Mutating a helical minibinder against an SCP2 domain

The binder covered a largely helical, methionine-rich surface of an SCP2 domain-containing protein from Motiliproteus, with lysines along its edge. All structures and binding effects described here were predicted by computer, and none was measured at the bench.

Target sequence: MSQIRALFENLESRFKPSASTDLTAVFQYQLKEGEHFHFDINNGQCTLGEGIHESPSVTMKMKFDTLKKLSNGELDGMKALMFGKLKVSGDMMLASRLPHLFPLKR

Starting binder, 75 residues: DEEIEAFKVLPYMLKNPKLKKALEKKQKEMQQEVKERIERGDDDDTEDEIYDKVYDRHYLPFYKKAKKRYDRENA

Modelled complex:
Amino acid sequence: MSQIRALFENLESRFKPSASTDLTAVFQYQLKEGEHFHFDINNGQCTLGEGIHESPSVTMKMKFDTLKKLSNGELDGMKALMFGKLKVSGDMMLASRLPHLFPLKR
Amino acid sequence: DEEIEAFKVLPYMLKNPKLKKALEKKQKEMQQEVKERIERGDDDDTEDEIYDKVYDRHYLPFYKKAKKRYDRENA
């Protein structure tokens, strides 16, 4: 729990407000380990929440190990999708915004 | 930027039944090839390098064809 939440808190700290101008969306993460988190993005602000949001805009499903690799740039998102390590439902085009919203540089 | 563009083309491929079937077949082939290479340990490649090579050999050419069609239809 704390390790997973800590990773999401680290992601939240990397949020780039200028990439979210005029964006209102909920990015839902569902981990195979049974923990879930979401980012509620509202016009330059990002709020980390625990659990499953009532109305997510896009949902990403993966193992925590996959999330770690994506967050540190070791795994490309499209490669994760093509090899079945990441599943995306909802607005797939919103998912394409994630690298700009949360720059993945170490 | 390449990753972002790929995420835009994916919904287009999924809406077209022929492209969807071709994509699903390609995914299965790629997953099987990666599994076989990892299990055999044929070379000094890391797991990530194996994924990269299989992706570049199989998916990237398929994606480039689909992207050209997408750009024409959605430009």

In the starting model, the binder's first helix lay against target Met78, Leu81, Met92, Met93 and Ser96, while its second and third helices gathered around target Met82 and Phe83. Each trial mutated the running best, initially this starting binder.

The first trial made Pro11Val in the first helix, where the proline only grazed target Met92. Compared with the running best, the mutation was predicted to enhance affinity greatly, and it was carried forward. Val11 rested against target Met92 and Met93, and binder Phe7 also reached Met93. Valine probably offered these methionines a better hydrophobic partner, while restoring the backbone NH that proline lacks for helical hydrogen bonding.

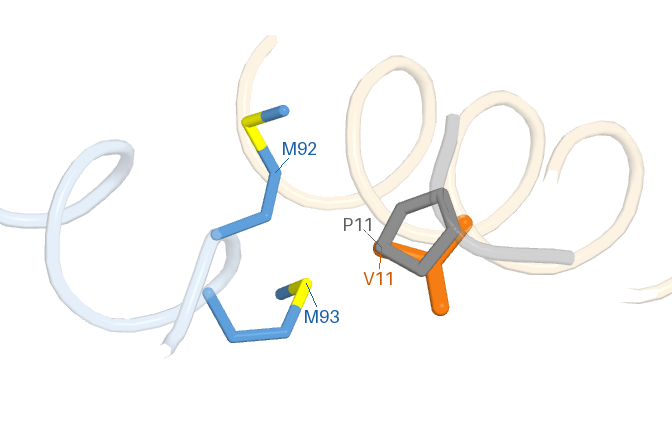
Pro11Val beside target Met92 and Met93, with the old side chain in gray, the new one in orange and target residues in blue. In every panel, a dashed line is a polar contact in that particular model; some don't hold up in repeat predictions, and the text doesn't count them.

Trial 2 combined Lys8Gln/Tyr55Leu. Lys8 lay against target Met93, and Tyr55, in the third helix, spanned target Met78, Lys79, Met82 and Phe83. The predicted effect on binding was strongly detrimental, and the pair was dropped. Gln8 still met Met93, but Leu55 fell short of Met78. Losing the ring's reach was a plausible cause, although the two mutations were not separated.

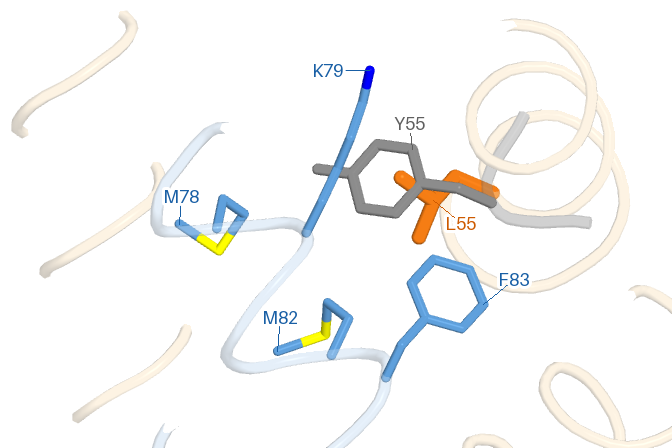
Tyr55Leu with target Met78, Lys79, Met82 and Phe83.

Trial 3 introduced Gln31Ile/Tyr59Met. Gln31, in the second helix, touched target Phe83, and Tyr59, in the third, touched target Met82. Applied to this binder, the pair was predicted to be very harmful to binding and was not kept. Both new side chains retained those partners, but binder Tyr55 lost target Met78. A shift in the third helix's fit may have mattered, though the contacts explained little of so large a drop.

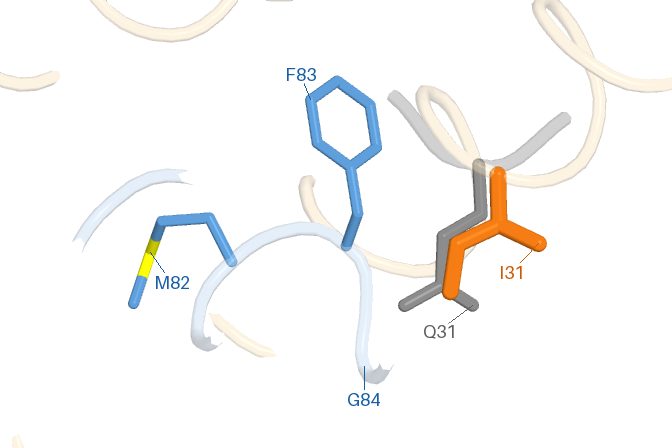
Gln31Ile with target Met82, Phe83 and Gly84.

Trial 4 paired Ala6Val/Tyr55Ile. Ala6, in the first helix, only brushed target Met78, which Tyr55 contacted along with target Lys79, Met82 and Phe83. As a result of these mutations, predicted affinity fell sharply, and the running best stood. Val6 gained Met78 and Ile55 lost it, while binder Leu10 traded target Met78, Met82 and Met92 for Leu81. Either mutation could have disturbed the fit, but again an aliphatic residue failed to match the tyrosine's span.

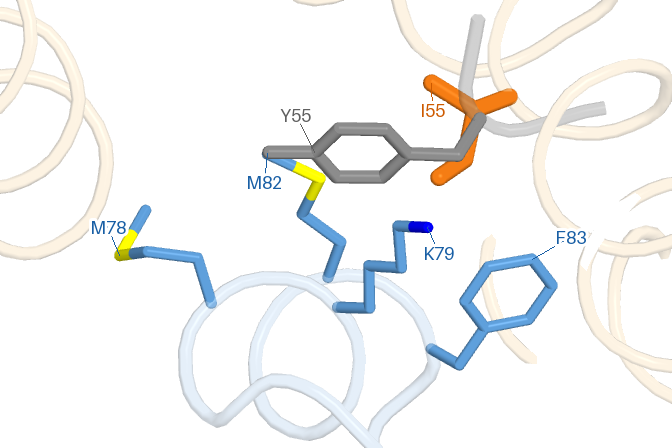
Tyr55Ile with target Met78, Lys79, Met82 and Phe83.

Trial 5 tested Phe7Val/Gln27Leu. Phe7 covered target Met78, Leu81, Met92, Met93 and Ser96. Gln27, in the second helix, touched target Met82 and hydrogen-bonded to the backbone of Leu81 and Met82. The binder bearing both was predicted to engage the target less tightly than the running best and was discarded. Val7 no longer reached Met78 or Leu81, and Leu27 kept its Met82 contact without the hydrogen bonds. Reduced hydrophobic coverage was a likely contributor.

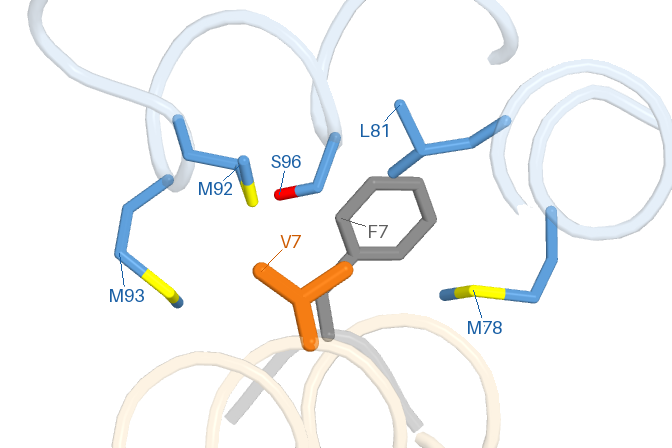
Phe7Val with target Met78, Leu81, Met92, Met93 and Ser96.

Trial 6 made Leu10Ala/Gln27Leu/Tyr59Arg. Leu10 touched target Met78, Met82 and Met92, Tyr59 touched Met82, and Gln27 bonded to the target backbone there. Relative to the running best, the set was predicted to reduce affinity greatly and was rejected. Ala10 met only target Leu81, Leu27 moved to target Phe83 and Gly84, and Arg59 stayed beside Met82. Binder Phe7 also lost target Met78, Met92 and Met93, suggesting that the first helix had slipped, though no single mutation could be blamed.

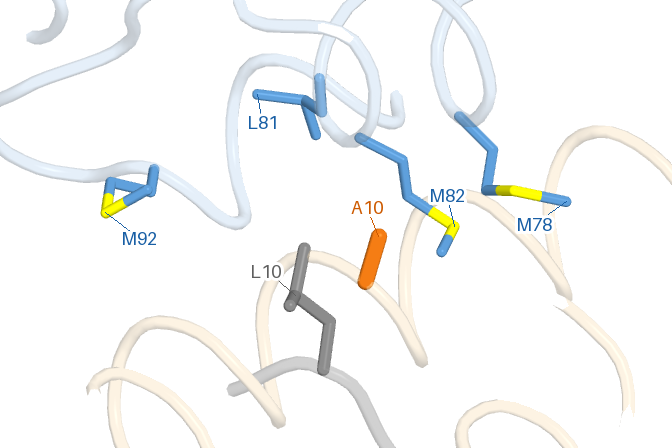
Leu10Ala with target Met78, Leu81, Met82 and Met92.

Trial 7 made Met30Phe in the second helix, where the methionine leaned on target Phe83. The computed effect on binding was highly unfavorable, so Met30 stayed. Phe30 still touched Phe83, but binder Gln31 and Val34 no longer did. The rigid ring probably crowded out its neighbors in a space that flexible methionine could share.

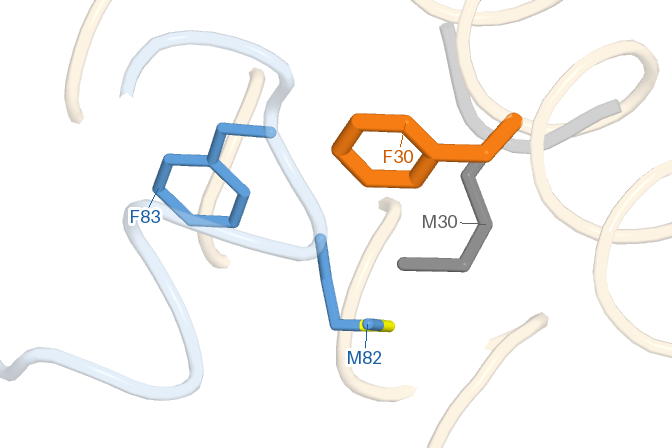
Met30Phe with target Met82 and Phe83.

Trial 8 brought Asp48Leu/Tyr51Ile to the third helix. Asp48 formed a salt bridge with target Lys69, and Tyr51 lay against target Phe83 and Lys85. In this binder, the pair was predicted to benefit binding, and it became part of the running best. Leu48 contacted target Lys69 and Leu75, Ile51 added target Lys79 to the tyrosine's partners, and binder Glu47 gained a salt bridge with Lys85. Lysine's long hydrocarbon stem can pack with nonpolar groups, which may explain why this edge accepted them. The credit belonged to the pair.

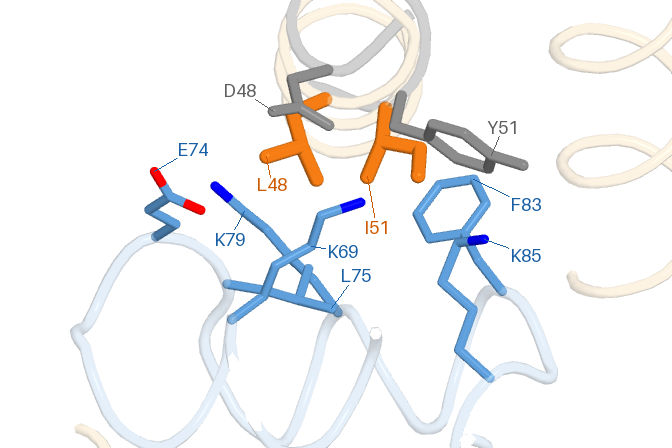
Asp48Leu/Tyr51Ile with target Lys69, Glu74, Leu75, Lys79, Phe83 and Lys85.

Trial 9 placed Asp44Gly in a binder loop that had no lasting contact with the target at this position. With this mutation, predicted affinity held about level, and it was not adopted. Gly44 was equally detached, which probably explained the indifference.

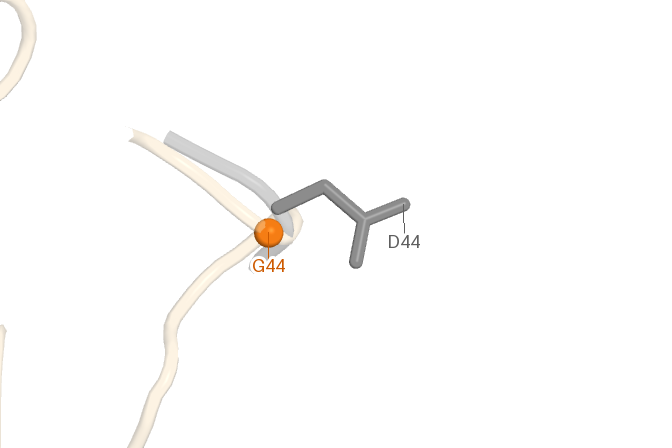
Asp44Gly, with no target residue near enough to be drawn.

Trial 10 reversed a charge in the first helix with Glu3Lys. The glutamate only skimmed target Gly77, Met78 and Pro99. The mutant was predicted to bind about as tightly as the running best, which was retained. Lys3 formed a salt bridge with target Asp76, but an exposed ion pair competes with water and may have added little.

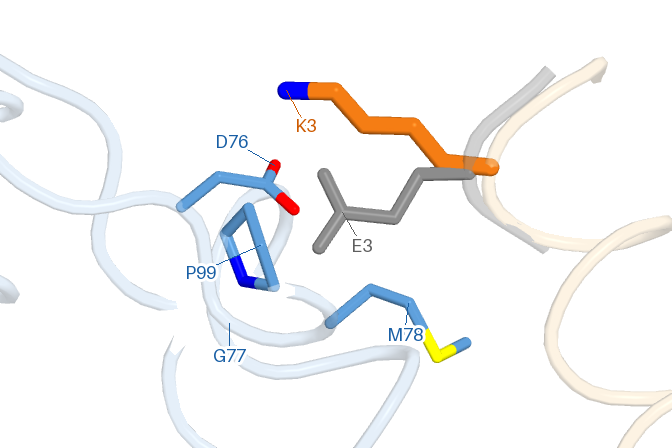
Glu3Lys with target Asp76, Gly77, Met78 and Pro99.

Trial 11 joined Glu3Ile/Phe7Tyr/Gln27Lys. Glu3 made only glancing contacts, Phe7 covered the patch around target Met78 and Met92, and Gln27 touched target Met82 while bonding to the Leu81 backbone. Compared with the running best, the set was predicted to enhance affinity, and all three were carried forward. Ile3 settled against target Pro99, Tyr7 added target Ala95 to the ring's contacts, and Lys27 kept Met82 without the hydrogen bond. Broader packing along the first helix was a plausible reason, though no mutation was isolated.

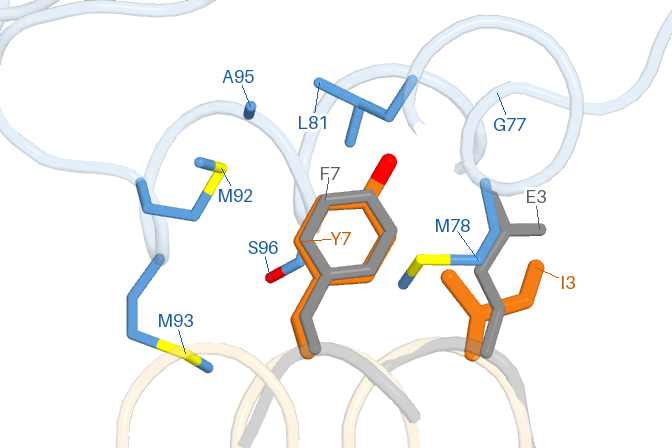
Glu3Ile/Phe7Tyr with target Gly77, Met78, Leu81, Met92, Met93, Ala95 and Ser96.

Trial 12 tried Tyr7Phe/Lys27Met. Tyr7 stretched from target Met78 across to Ala95 and Ser96, and Lys27 touched target Met82. The predicted effect on binding was roughly neutral, and the running best stayed. Phe7 lost only Ala95, and Met27 kept Met82. Neither the hydroxyl nor the positive charge seemed essential.

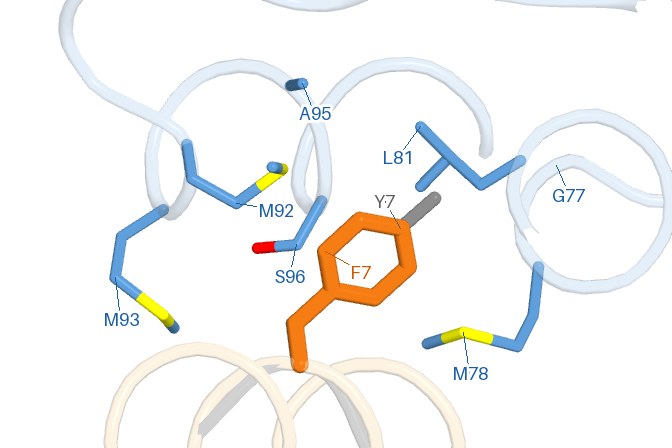
Tyr7Phe with target Gly77, Met78, Leu81, Met92, Met93, Ala95 and Ser96.

Trial 13 combined Tyr7Gly/Met30Tyr, replacing the ring over target Met78, Leu81 and Met92 and the methionine against target Phe83. The pair was predicted to be detrimental to binding and was set aside. Gly7 merely grazed target Met93 and Ser96. Tyr30 kept Phe83, but binder Gln31 lost its hydrogen bond to the target's Met82 backbone. Both an uncovered patch and crowding near Phe83 could have contributed.

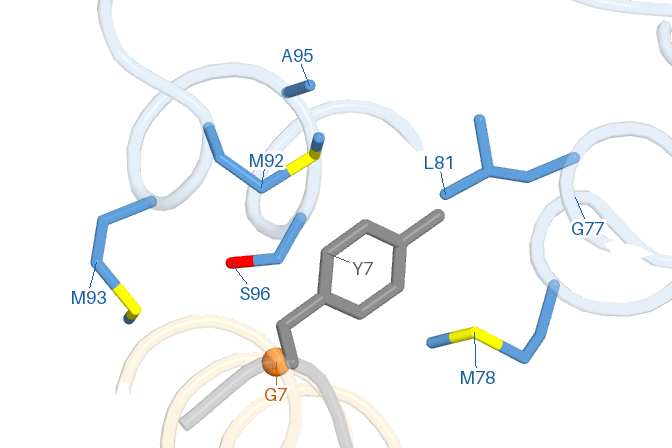
Tyr7Gly with target Gly77, Met78, Leu81, Met92, Met93, Ala95 and Ser96.

Trial 14 made Ile38Leu/Leu60Ile in the second and third helices, where neither residue steadily touched the target. After these swaps, computed affinity was essentially unchanged, and they were not kept. The replacements also stayed clear of the target and, being isomers of the originals, presumably disturbed little.

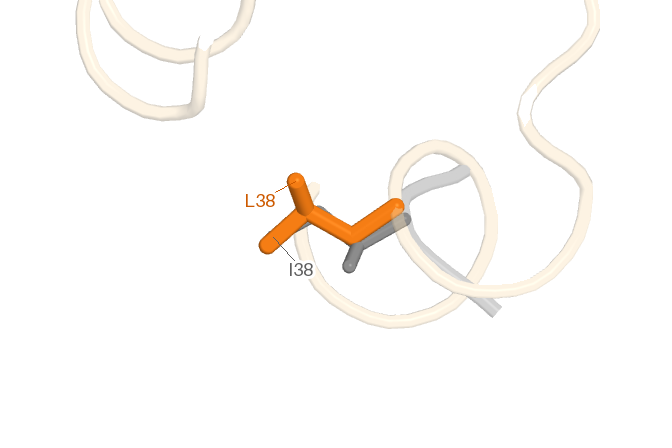
Ile38Leu, with no target residue in drawing range.

Trial 15 paired Tyr7Gly/Val34Asp. Tyr7 occupied its broad patch around target Met78 and Met92, and Val34, in the second helix, touched target Phe83. This binder was predicted to engage the target less tightly than the running best and was dropped. Gly7 had only faint contact with target Met78 and Met93, while Asp34 put a charge against Phe83. The missing ring, shared with trial 13, was a likely cause, and the aspartate's own cost remained unknown.

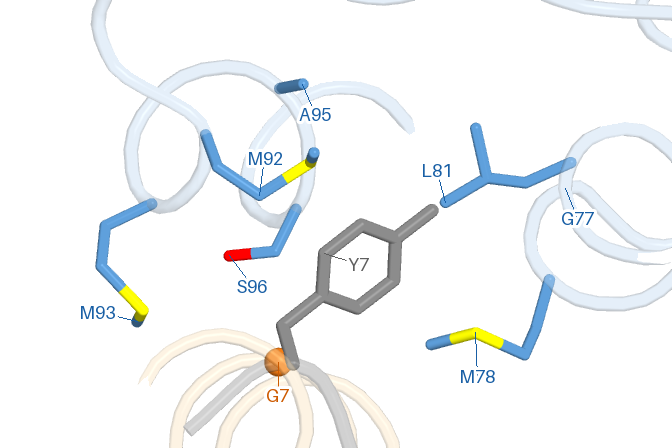
Tyr7Gly amid target Gly77, Met78, Leu81, Met92, Met93, Ala95 and Ser96.

Trial 16 tested Leu48Tyr/Asp52Ala in the third helix. Leu48 touched target Lys69 and Leu75, and Asp52 formed a salt bridge with target Lys79. Against the running best, the pair was predicted to roughly preserve affinity and was not adopted. Tyr48 kept both contacts and hydrogen-bonded to target Asp65, while Ala52 scarcely reached Lys79. Either the salt bridge mattered little or the tyrosine made up for its loss.

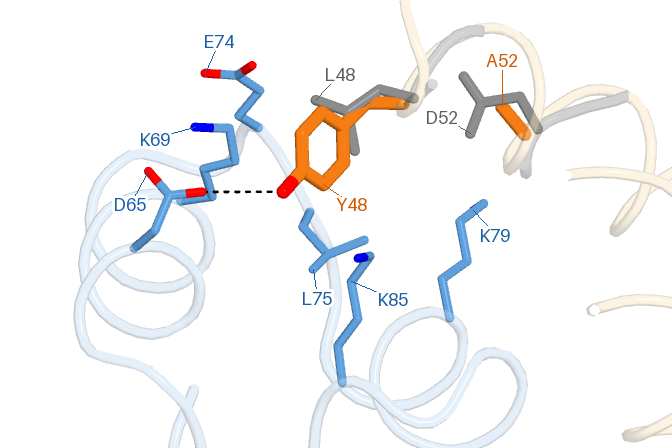
Leu48Tyr/Asp52Ala with target Asp65, Lys69, Glu74, Leu75, Lys79 and Lys85.

Trial 17 made Val11Pro/Lys27Arg. Val11 touched target Met92 and Met93, and Lys27 touched target Met82. The modelled effect on binding was severely detrimental, and both were rejected. Pro11 and binder Tyr7 each lacked contact with Met93, while Arg27 gained hydrogen bonds to the target backbone at Leu81 and Met82. Since this mirrored the first trial, proline was the likelier cause.

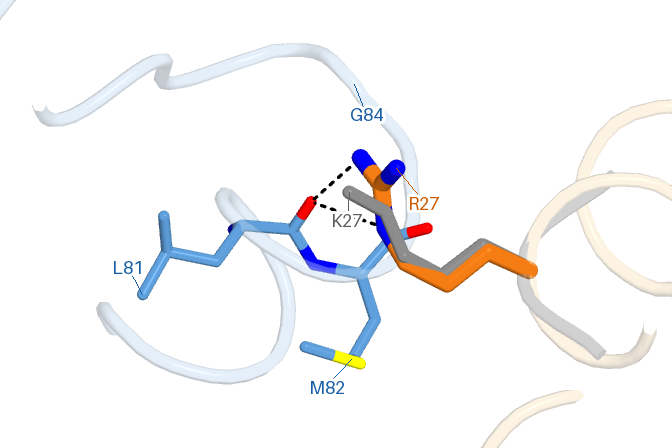
Lys27Arg with target Leu81, Met82 and Gly84.

Trial 18 introduced Leu14Glu/Met30Val/Tyr55His. Leu14, in the first helix, brushed target Met92, Met30 touched target Phe83, and Tyr55 contacted target Met78, Lys79 and Phe83. Applied together, the mutations were predicted to harm binding and were not kept. Glu14 and Val30 had the same partners as before, but His55 missed Met78. That loss recurred with every replacement of Tyr55, making it a plausible but unproven cause.

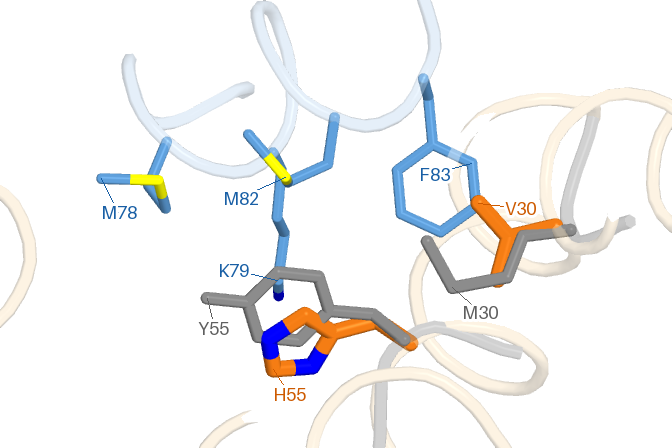
Met30Val/Tyr55His with target Met78, Lys79, Met82 and Phe83.

The overall best was the binder from trial 11, carrying Glu3Ile/Phe7Tyr/Pro11Val/Gln27Lys/Asp48Leu/Tyr51Ile. It was predicted to bind far better than the start, and its interface was modelled with confidence.

Final binder: DEIIEAYKVLVYMLKNPKLKKALEKKKKEMQQEVKERIERGDDDDTELEIIDKVYDRHYLPFYKKAKKRYDRENA

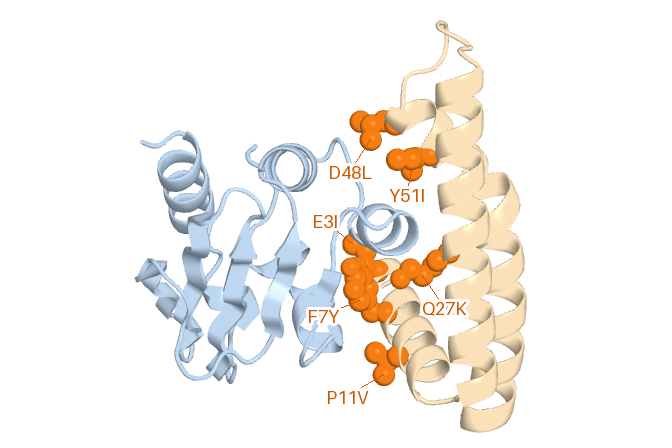
The whole final complex, with the target in pale blue, the binder in pale orange and side chains that differ from the start as orange spheres.

Against this target, the predictions favored close hydrophobic coverage of the methionines and Phe83. On the binder's first helix, that meant valine at 11 against target Met92 and Met93, an aromatic ring at 7, and Leu10 left in place, with Ile3 near target Pro99 as part of a favorable set. Around target Phe83, they favored flexible binder Met30 alongside Gln31 and Val34. On the third helix, they favored Tyr55 reaching target Met78, Tyr59 beside target Met82, and Leu48 with Ile51 along the lysine-lined edge. Only the preferences at 11 and 30 rested on single mutations.

The predictions argued against proline at binder position 11, a ring at 30, and smaller side chains at 7, 10 or 55. Position 27 appeared more tolerant, while an added salt bridge at the rim and changes away from the interface brought no clear predicted gain.